Q: The target is a toxin from Zetaproteobacteria, possibly a single domain of it: MPACKVKLSDLAVADLVNIENYTAKTWGEAQADKYLAQLEQRINWLAGHVQLGRSREDIEYGLFSFPEGHHIVFYRLNGSLLEVARILHESMDVTQQLSS

The starting antibody Fv, with heavy (HC) and light (LC) chains each numbered sequentially, is: VH: EVKLLESGGGLVQPGGSQKLSCAASGFDFEFHILSWVRQAPGKGLEWIGEINQDEETANYTPSLKDKFIISRDNAKNTLYLQMSKVRSEDTALYYCARLGLVRKNYWGQGTTLTVSS VL: DIVMTQAAFSNPVTLGTSASISCRSSKSLQSGDLASYLYWYLQKPGQSPQLLIYQTKYRASGVPDRFSSSGSGTDFTLRISRVEAEDVGVYYCAQYYGITVTFGGGTKLEIK

In silico complex, binder last:
């Protein structure tokens, strides 16, 4: 089964930058490197397993989510693209974060 | 930590075949896209192609598609480049790379292929 | 295929001053809310390339804040404030927007 190609939204890239900065400040750069690699690895894995995400039509038609660590990857499928919309902390108010 | 080590370069006659290898360590190889990039003497970087985690899906620079085959063995943490019918313009330093979407890339030191005329 | 165009040489710069390096793509590297897939690399003499900038504007890990990048669509600029001797090398832009990756021809930064 061919994998989708991953594309990140501007907001998803900003989400990753913010996660890295917070993790580095809180637990050091080594932990930030490990955790960011874990997130990227999951996203790459998800591109070949897109059907395993949870439908989030409660938020937006065609939206899916998949958890990794303390964050949730929100994505859409667009043909052969896996478009990552956001990567949000599991405790965040998803409706506010995704309304833009 | 993350290491990519290319091998298999050397002197090859025009029309010959060569297979390059890249041994990877320090990361979970099977979860990453891996790429080959080359640089002819005094020239710029040229992306050859990449191969997906599934060991089947490869993308190539169109002009190189029929000359090169990228493969990988996830069980051996090894990336391969099979070259056929090599010509003098294939003389270059060949890099193995993990070209991530964000933050970091990893490159080997390269292995040199020299095609004698 | 997407062609990336760079001048082969920058104007020579004096240490401690600023430099700018331009890159132009033959096709827009941006679609909708997707990030712009423009990357900058530095290849120092005798070394492998190193990533400086990813996704048009974000510095790679360990890259000093005197490096910055901007642009959108087809026109992109790398700026280096307070140029140091260690910044000598060839700067490549690259696009990861399409199914293939293409590099620009490289721009050599020269110190006068």
């Amino acid at each position: 089964m061919p994998a989708c190609k991953v594309k990140l939204s501007d907001l998803a890239v900003a989400d990753l930058v913010n996660i890295e900065n917070y993790t580095a400040k809180t637990w050091g750069e080594a932990q930030a490197d490990k955790y960011l690699a874990q997130l990227e690895q999951r996203i790459n894995w998800l591109a070949g397993h897109v059907q395993l995400g949870r439908s989030r039509e409660d938020i937006e038609y065609g939206l899916f989510s998949f958890p990794e660590g303390h964050h949730i990857v929100f994505y859409r499928l667009n043909g052969s693209l896996l478009e990552v919309a956001r990567i949000l902390h599991e405790s965040m108010d998803v409706t506010q974060q995704l309304s833009s | 930590e993350v290491k990519l080590l290319e091998s298999g370069g050397g002197l090859v006659q025009p029309g010959g075949s060569q297979k390059l290898s890249c041994a990877a360590s320090g990361f979970d190889f099977e979860f990453h896209i891996l790429s080959w990039v080359r640089q002819a003497p005094g020239k710029g970087l040229e992306w050859i192609g990449e191969i997906n985690q599934d060991e089947e899906t490869a993308n190539y620079t169109p002009s190189l598609k029929d000359k090169f085959i990228i493969s990988r063995d996830n069980a051996k943490n090894t990336l391969y480049l099979q070259m056929s019918k090599v010509r003098s313009e294939d003389t270059a330093l060949y890099y193995c790379a993990r070209l991530g979407l964000v933050r970091k890339n990893y490159w080997g030191q390269g292995t040199t292929l020299t095609v004698s005329s | 295929d997407i062609v990336m165009t760079q001048a082969a040489f920058s104007n020579p710069v004096t240490l401690g001053t600023s430099a700018s390096i331009s890159c132009r793509s033959s096709k827009s590297l941006q679609s909708g809310d997707l990030a712009s897939y423009l990357y900058w690399y530095l290849q120092k003499p005798g070394q492998s390339p190193q990533l400086l900038i990813y996704q048009t504007k974000y510095r790679a890990s360990g890259v000093p804040d005197r490096f910055s990048s901007s642009g959108s669509g087809t026109d992109f600029t790398l700026r280096i404030s307070r140029v140091e001797a260690e910044d000598v090398g060839v700067y490549y832009c690259a696009q990861y927007y399409g199914i293939t990756v293409t590099f620009g021809g490289g721009t050599k930064l020269e110190i006068k």

A: Everything said here about structures and binding comes from computed predictions, not measurements.

Q: HC Gln53, in CDR-H2, hydrogen-bonds to the backbone of target Asn44. What does Gln53→Pro do?

A: The modelled interaction gets stronger, and this mutant becomes the incumbent. Proline makes no lasting contact, but HC Thr57 now rests against target Pro2 and hydrogen-bonds to the Ala3 backbone. Proline may stiffen the loop in a useful shape.

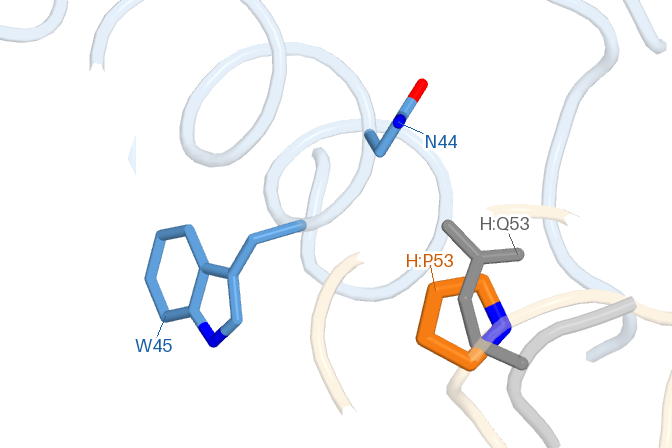
HC Gln53→Pro near target Asn44 and Trp45, with the old side chain gray, the new one orange and target residues blue. Here and below, any dashes link polar atoms that lie close in one sampled model; the description keeps to bonds found in a majority of the models.

Q: LC Tyr97, in CDR-L3, makes a backbone hydrogen bond to target Lys7. What about Tyr97→Asp?

A: The predicted interaction weakens. Aspartate only grazes target Lys5 and Lys7, and the backbone bonds from LC positions 96 and 97 disappear, along with the HC Thr57 contacts. Tyrosine probably helps position the loop.

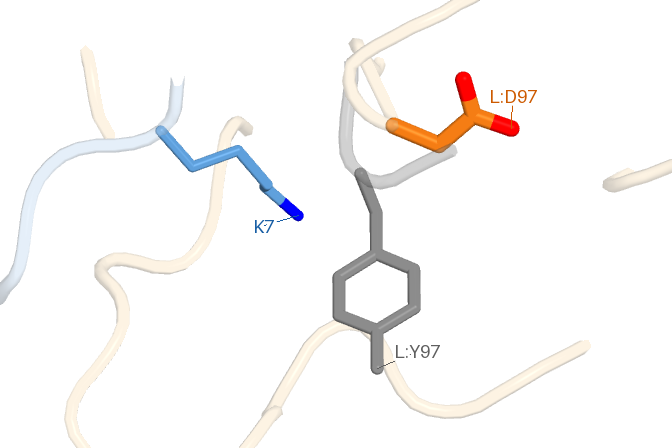
LC Tyr97→Asp beside target Lys7.

Q: HC Phe31, in CDR-H1, lies against target Gln41, and its backbone bonds to Asn44. How does Phe31→Ile fare?

A: It gives a weaker modelled interaction. Isoleucine still meets target Gln41, but the Asn44 bond and the HC Thr57 contacts go. A branched side chain may sit less well on this helix than a flat ring.

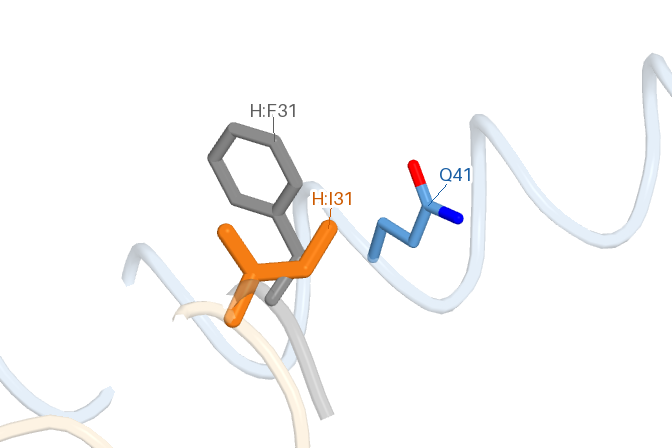
HC Phe31→Ile beside target Gln41.

Q: Nearby, HC Asp28 only brushes target Gln41. What happens with Asp28→Ser?

A: The interaction is predicted to be weaker. Serine brushes the same residue, so the contacts offer no explanation.

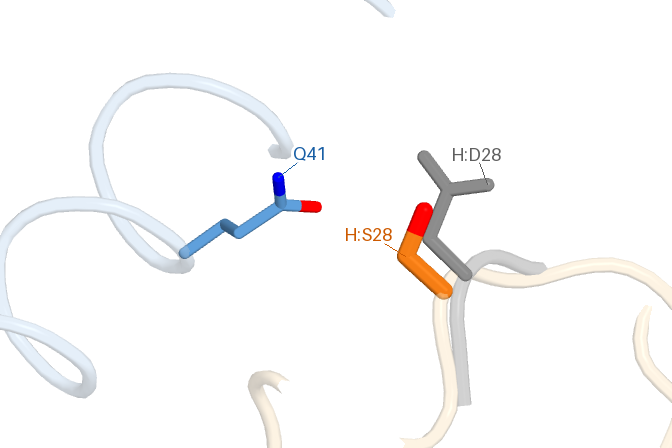
HC Asp28→Ser near target Gln41.

Q: And HC Asp28→Phe, at that same marginal contact?

A: Here too the modelled interaction weakens. The ring finds no stable partner, and HC Thr57 slips off target Pro2. There seems to be no hydrophobic surface within reach.

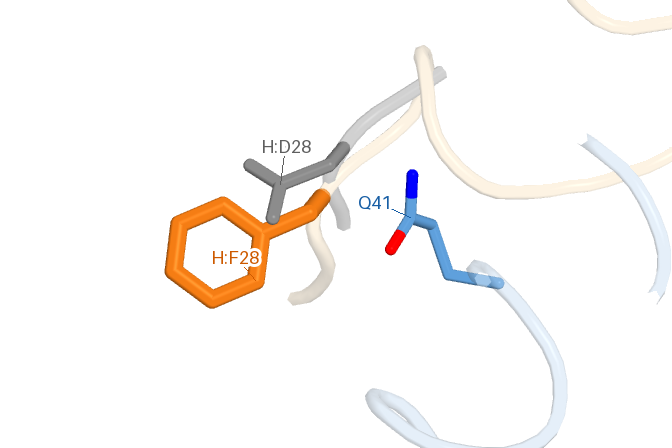
HC Asp28→Phe near target Gln41.

Q: LC Asp33, in CDR-L1, forms a salt bridge with target Arg76 and a backbone bond with Asp10. LC Gln55, in CDR-L2, touches target Val13. What if Asp33→Phe and Gln55→Tyr come together?

A: The modelled interaction strengthens, and both substitutions enter the incumbent. Phe33 keeps the backbone bond and spreads over target Ser9, Arg76, Glu83 and Ala85, while Tyr55 covers Leu8 as well as Val13. Broader packing plausibly outweighs the lost salt bridge, though neither substitution can be credited alone.

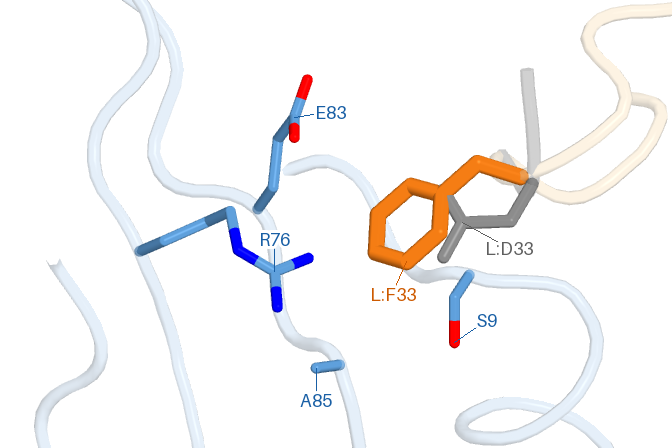
LC Asp33→Phe among target Ser9, Arg76, Glu83 and Ala85.

Q: LC Tyr37 leans on target Lys7 and hydrogen-bonds to the Leu8 backbone. What does Tyr37→Val give?

A: A weaker predicted interaction. Valine loses both contacts, presumably because it is too short to reach the strand and has no hydroxyl.

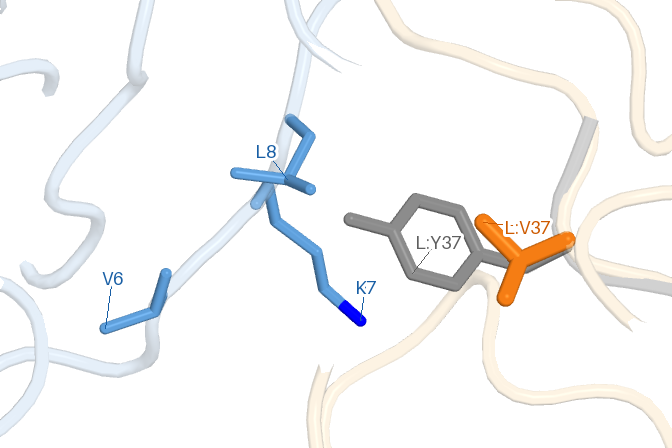
LC Tyr37→Val near target Val6, Lys7 and Leu8.

Q: LC Tyr96, in CDR-L3, bonds to target Lys7 through its backbone. How about Tyr96→Ser?

A: This mutant strengthens the modelled interaction and takes over as the incumbent. Serine keeps the same bond and adds no contact, so the cause is unclear. A small side chain might let the loop settle more easily.

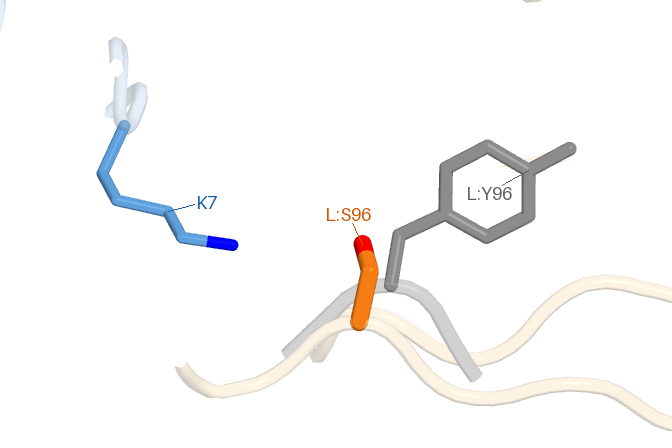
LC Tyr96→Ser beside target Lys7.

Q: LC Tyr55 covers target Leu8 and Val13, and LC Ser96 has its backbone bond to Lys7. What comes of Tyr55→Arg with Ser96→Thr?

A: The predicted interaction becomes far weaker. Arg55 still touches target Val13, forms a salt bridge with Asp10 and bonds to the Leu8 backbone, while Thr96 keeps the Lys7 bond. However, LC Ala35 loses its own backbone bond to target Leu8, and LC Phe33 leaves Arg76. Arginine may disrupt the pairing along this strand, but threonine could share the blame.

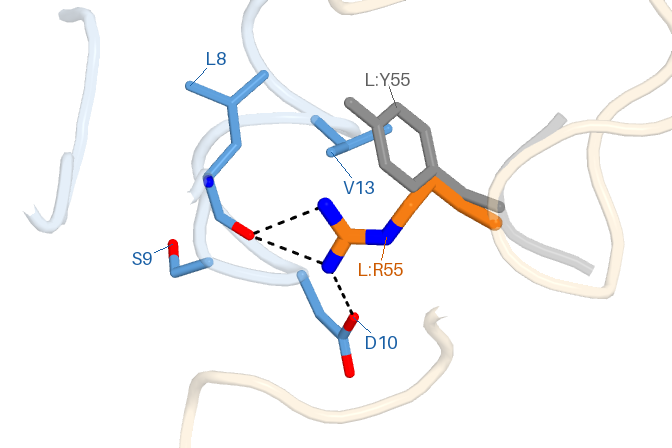
LC Tyr55→Arg near target Leu8, Ser9, Asp10 and Val13.

Q: HC Glu50, in CDR-H2, forms a salt bridge with target Lys5. What follows from Glu50→Lys?

A: A much weaker modelled interaction. Two positive charges now sit close together, and CDR-H1 loses contacts with target Gln41 and Asn44. Repulsion in place of attraction is the likely cause.

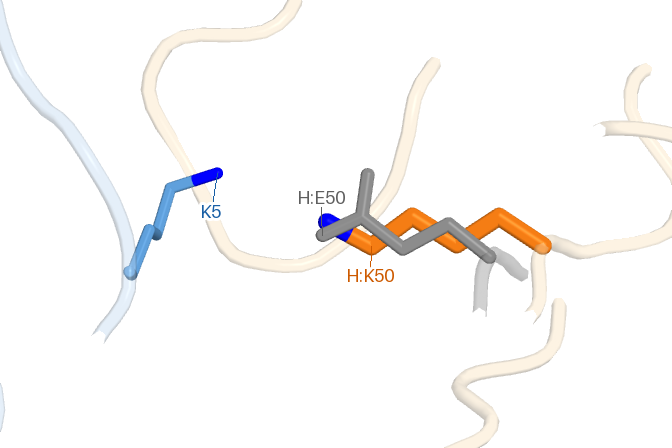
HC Glu50→Lys beside target Lys5.

Q: Back at LC Ser96, with its backbone bond to target Lys7, what does Ser96→Arg do?

A: It weakens the predicted interaction. The bond survives, but HC Arg103 loses its salt bridge to target Asp33, and LC Phe33 leaves Arg76. A long, positive side chain may fit poorly near the target's lysines.

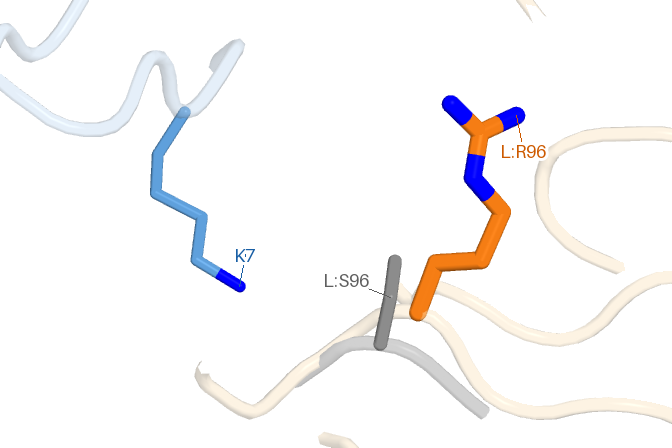
LC Ser96→Arg beside target Lys7.

Q: HC Arg103, in CDR-H3, lies against target Glu20 and forms salt bridges with Glu20, Glu29 and Asp33. What about Arg103→Tyr?

A: The modelled interaction is about as strong as before, and the incumbent stays. Tyrosine rests on target Glu20 and Leu36 and hydrogen-bonds to Asp33, which apparently makes up for the salt bridges.

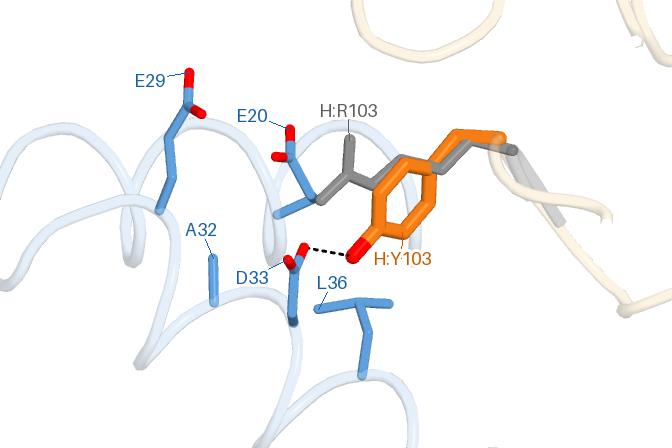
HC Arg103→Tyr among target Glu20, Glu29, Ala32, Asp33 and Leu36.

Q: In the present incumbent, HC Asp28 hydrogen-bonds to target Gln41. How does Asp28→Thr fare?

A: Predicted strength hardly changes, so aspartate remains. Threonine has no persistent contact, and HC His32 switches its hydrogen bond from target Gln41 to Glu40. The Asp28 bond seems dispensable, which leaves the earlier serine result unexplained.

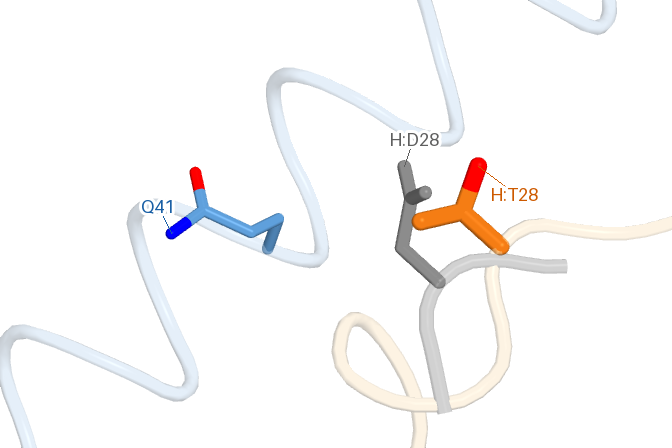
HC Asp28→Thr near target Gln41.

Q: HC Phe31 still meets target Gln41 and Asn44. What does Phe31→Ile do in this background?

A: Once more the modelled interaction gets weaker. Isoleucine touches target Gln41 but loses the Asn44 bond, and HC Asp28 and His32 lose their bonds to Gln41. The ring may hold the whole loop in place.

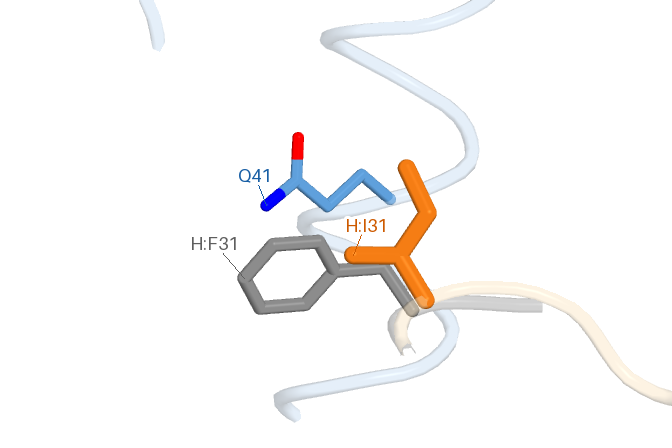
HC Phe31→Ile next to target Gln41.

Q: LC Leu34, in CDR-L1, nestles against target Lys7 and Glu83. What happens with Leu34→Phe?

A: The interaction comes out weaker in the prediction. Phenylalanine touches the same residues, but LC Phe33 leaves target Arg76 and LC Gly98 loses its backbone bond to Lys7. The extra bulk probably displaces its neighbors.

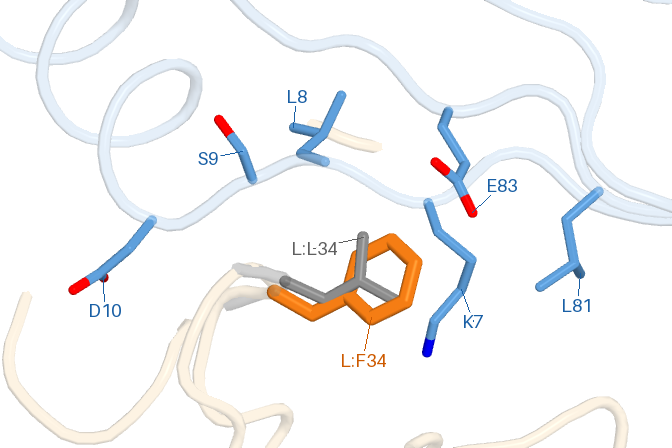
LC Leu34→Phe near target Lys7, Leu8, Ser9, Asp10, Leu81 and Glu83.

Q: What about HC Phe31→Leu, at the position contacting target Gln41 and Asn44?

A: Leucine weakens the modelled interaction. Like isoleucine, it keeps the contact with target Gln41 and loses the Asn44 bond, suggesting that hydrophobicity alone cannot replace the ring.

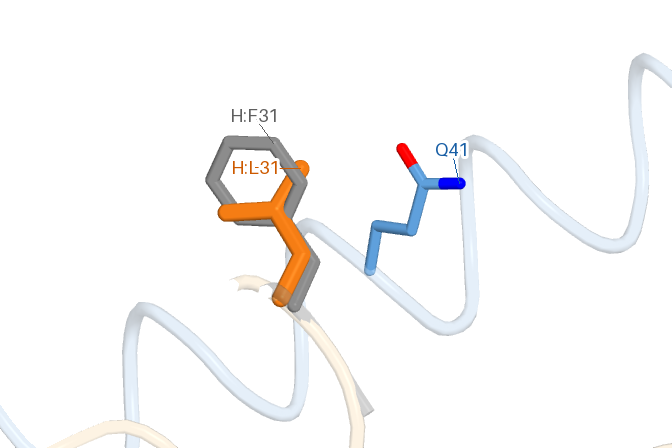
HC Phe31→Leu beside target Gln41.

Q: HC Arg103 bridges to target Glu20, Glu29 and Asp33. What does Arg103→Lys give?

A: Much the same predicted strength, and arginine is retained. Lysine contacts only target Glu20, keeping that salt bridge. Together with the tyrosine result, this suggests the full charge network is not essential.

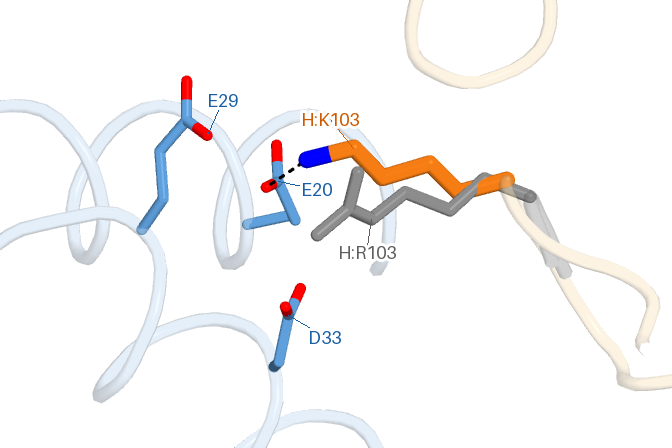
HC Arg103→Lys near target Glu20, Glu29 and Asp33.

Q: HC Gly100, in CDR-H3, just skims target Glu40, and LC Ser96 bonds to Lys7. What about Gly100→Asp with Ser96→Gln?

A: The modelled interaction is essentially unchanged, and neither substitution is kept. Asp100 presses against target Glu40 despite their like charges, and Gln96 preserves the backbone bond. Each may be tolerated, or their effects may cancel.

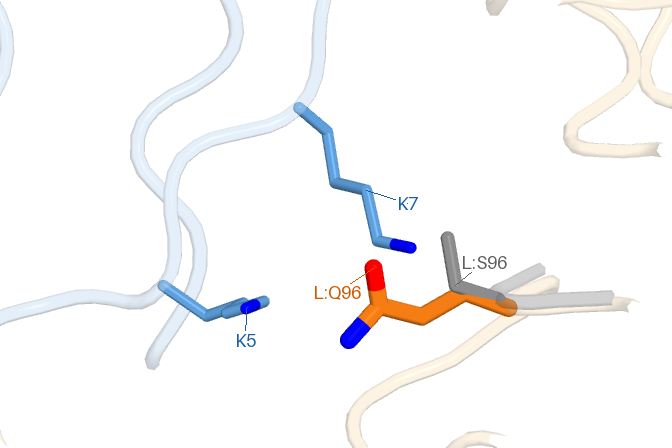
LC Ser96→Gln near target Lys5 and Lys7.

Q: Which design is best overall?

A: The one carrying HC Gln53→Pro with LC Asp33→Phe, Gln55→Tyr and Tyr96→Ser. Its interface is confidently predicted, and its modelled interaction is far stronger than the starting design's: VH: EVKLLESGGGLVQPGGSQKLSCAASGFDFEFHILSWVRQAPGKGLEWIGEINPDEETANYTPSLKDKFIISRDNAKNTLYLQMSKVRSEDTALYYCARLGLVRKNYWGQGTTLTVSS VL: DIVMTQAAFSNPVTLGTSASISCRSSKSLQSGFLASYLYWYLQKPGQSPQLLIYYTKYRASGVPDRFSSSGSGTDFTLRISRVEAEDVGVYYCAQSYGITVTFGGGTKLEIK

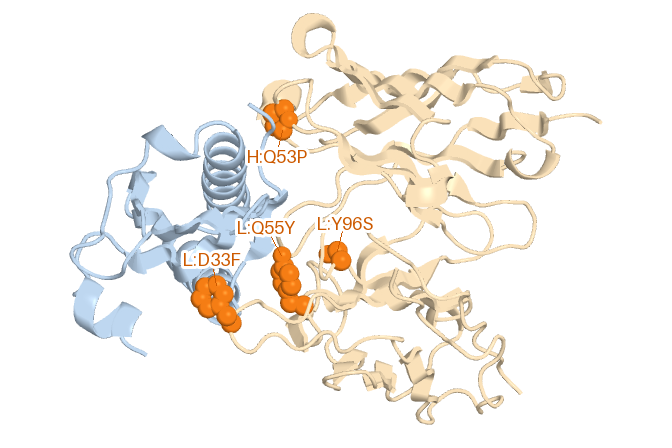
The final complex, with the target pale blue, the binder pale orange and side chains that differ from the start as orange spheres.

Q: What does this target want from a binder?

A: The predictions favor a close fit along the target's strand from Lys5 to Leu8. The backbones of LC Ala35, Ser96, Gly98 and Ile99 bond to it, LC Tyr37 reaches it with a ring and hydroxyl, and acidic HC Glu50 pairs with Lys5. Serine does well at LC 96, leucine at LC 34 and proline at HC 53.

Around that strand, they favor aromatic side chains: LC Phe33 over target Arg76 and Ala85, LC Tyr55 and Tyr58 around target Val13, and HC Phe31 on target Gln41. HC Leu101 adds hydrophobic packing against target Val6 and Ile43. The acidic patch around target Glu20 and Asp33 accepts arginine, lysine or tyrosine at HC 103.

Above all, they disfavor a positive charge facing target Lys5, and LC Arg55 combined with Thr96. Also best avoided are arginine at LC 96, a ring at LC 34, serine or phenylalanine at HC 28, and the smaller replacements for the rings at HC 31, LC 37 and LC 97.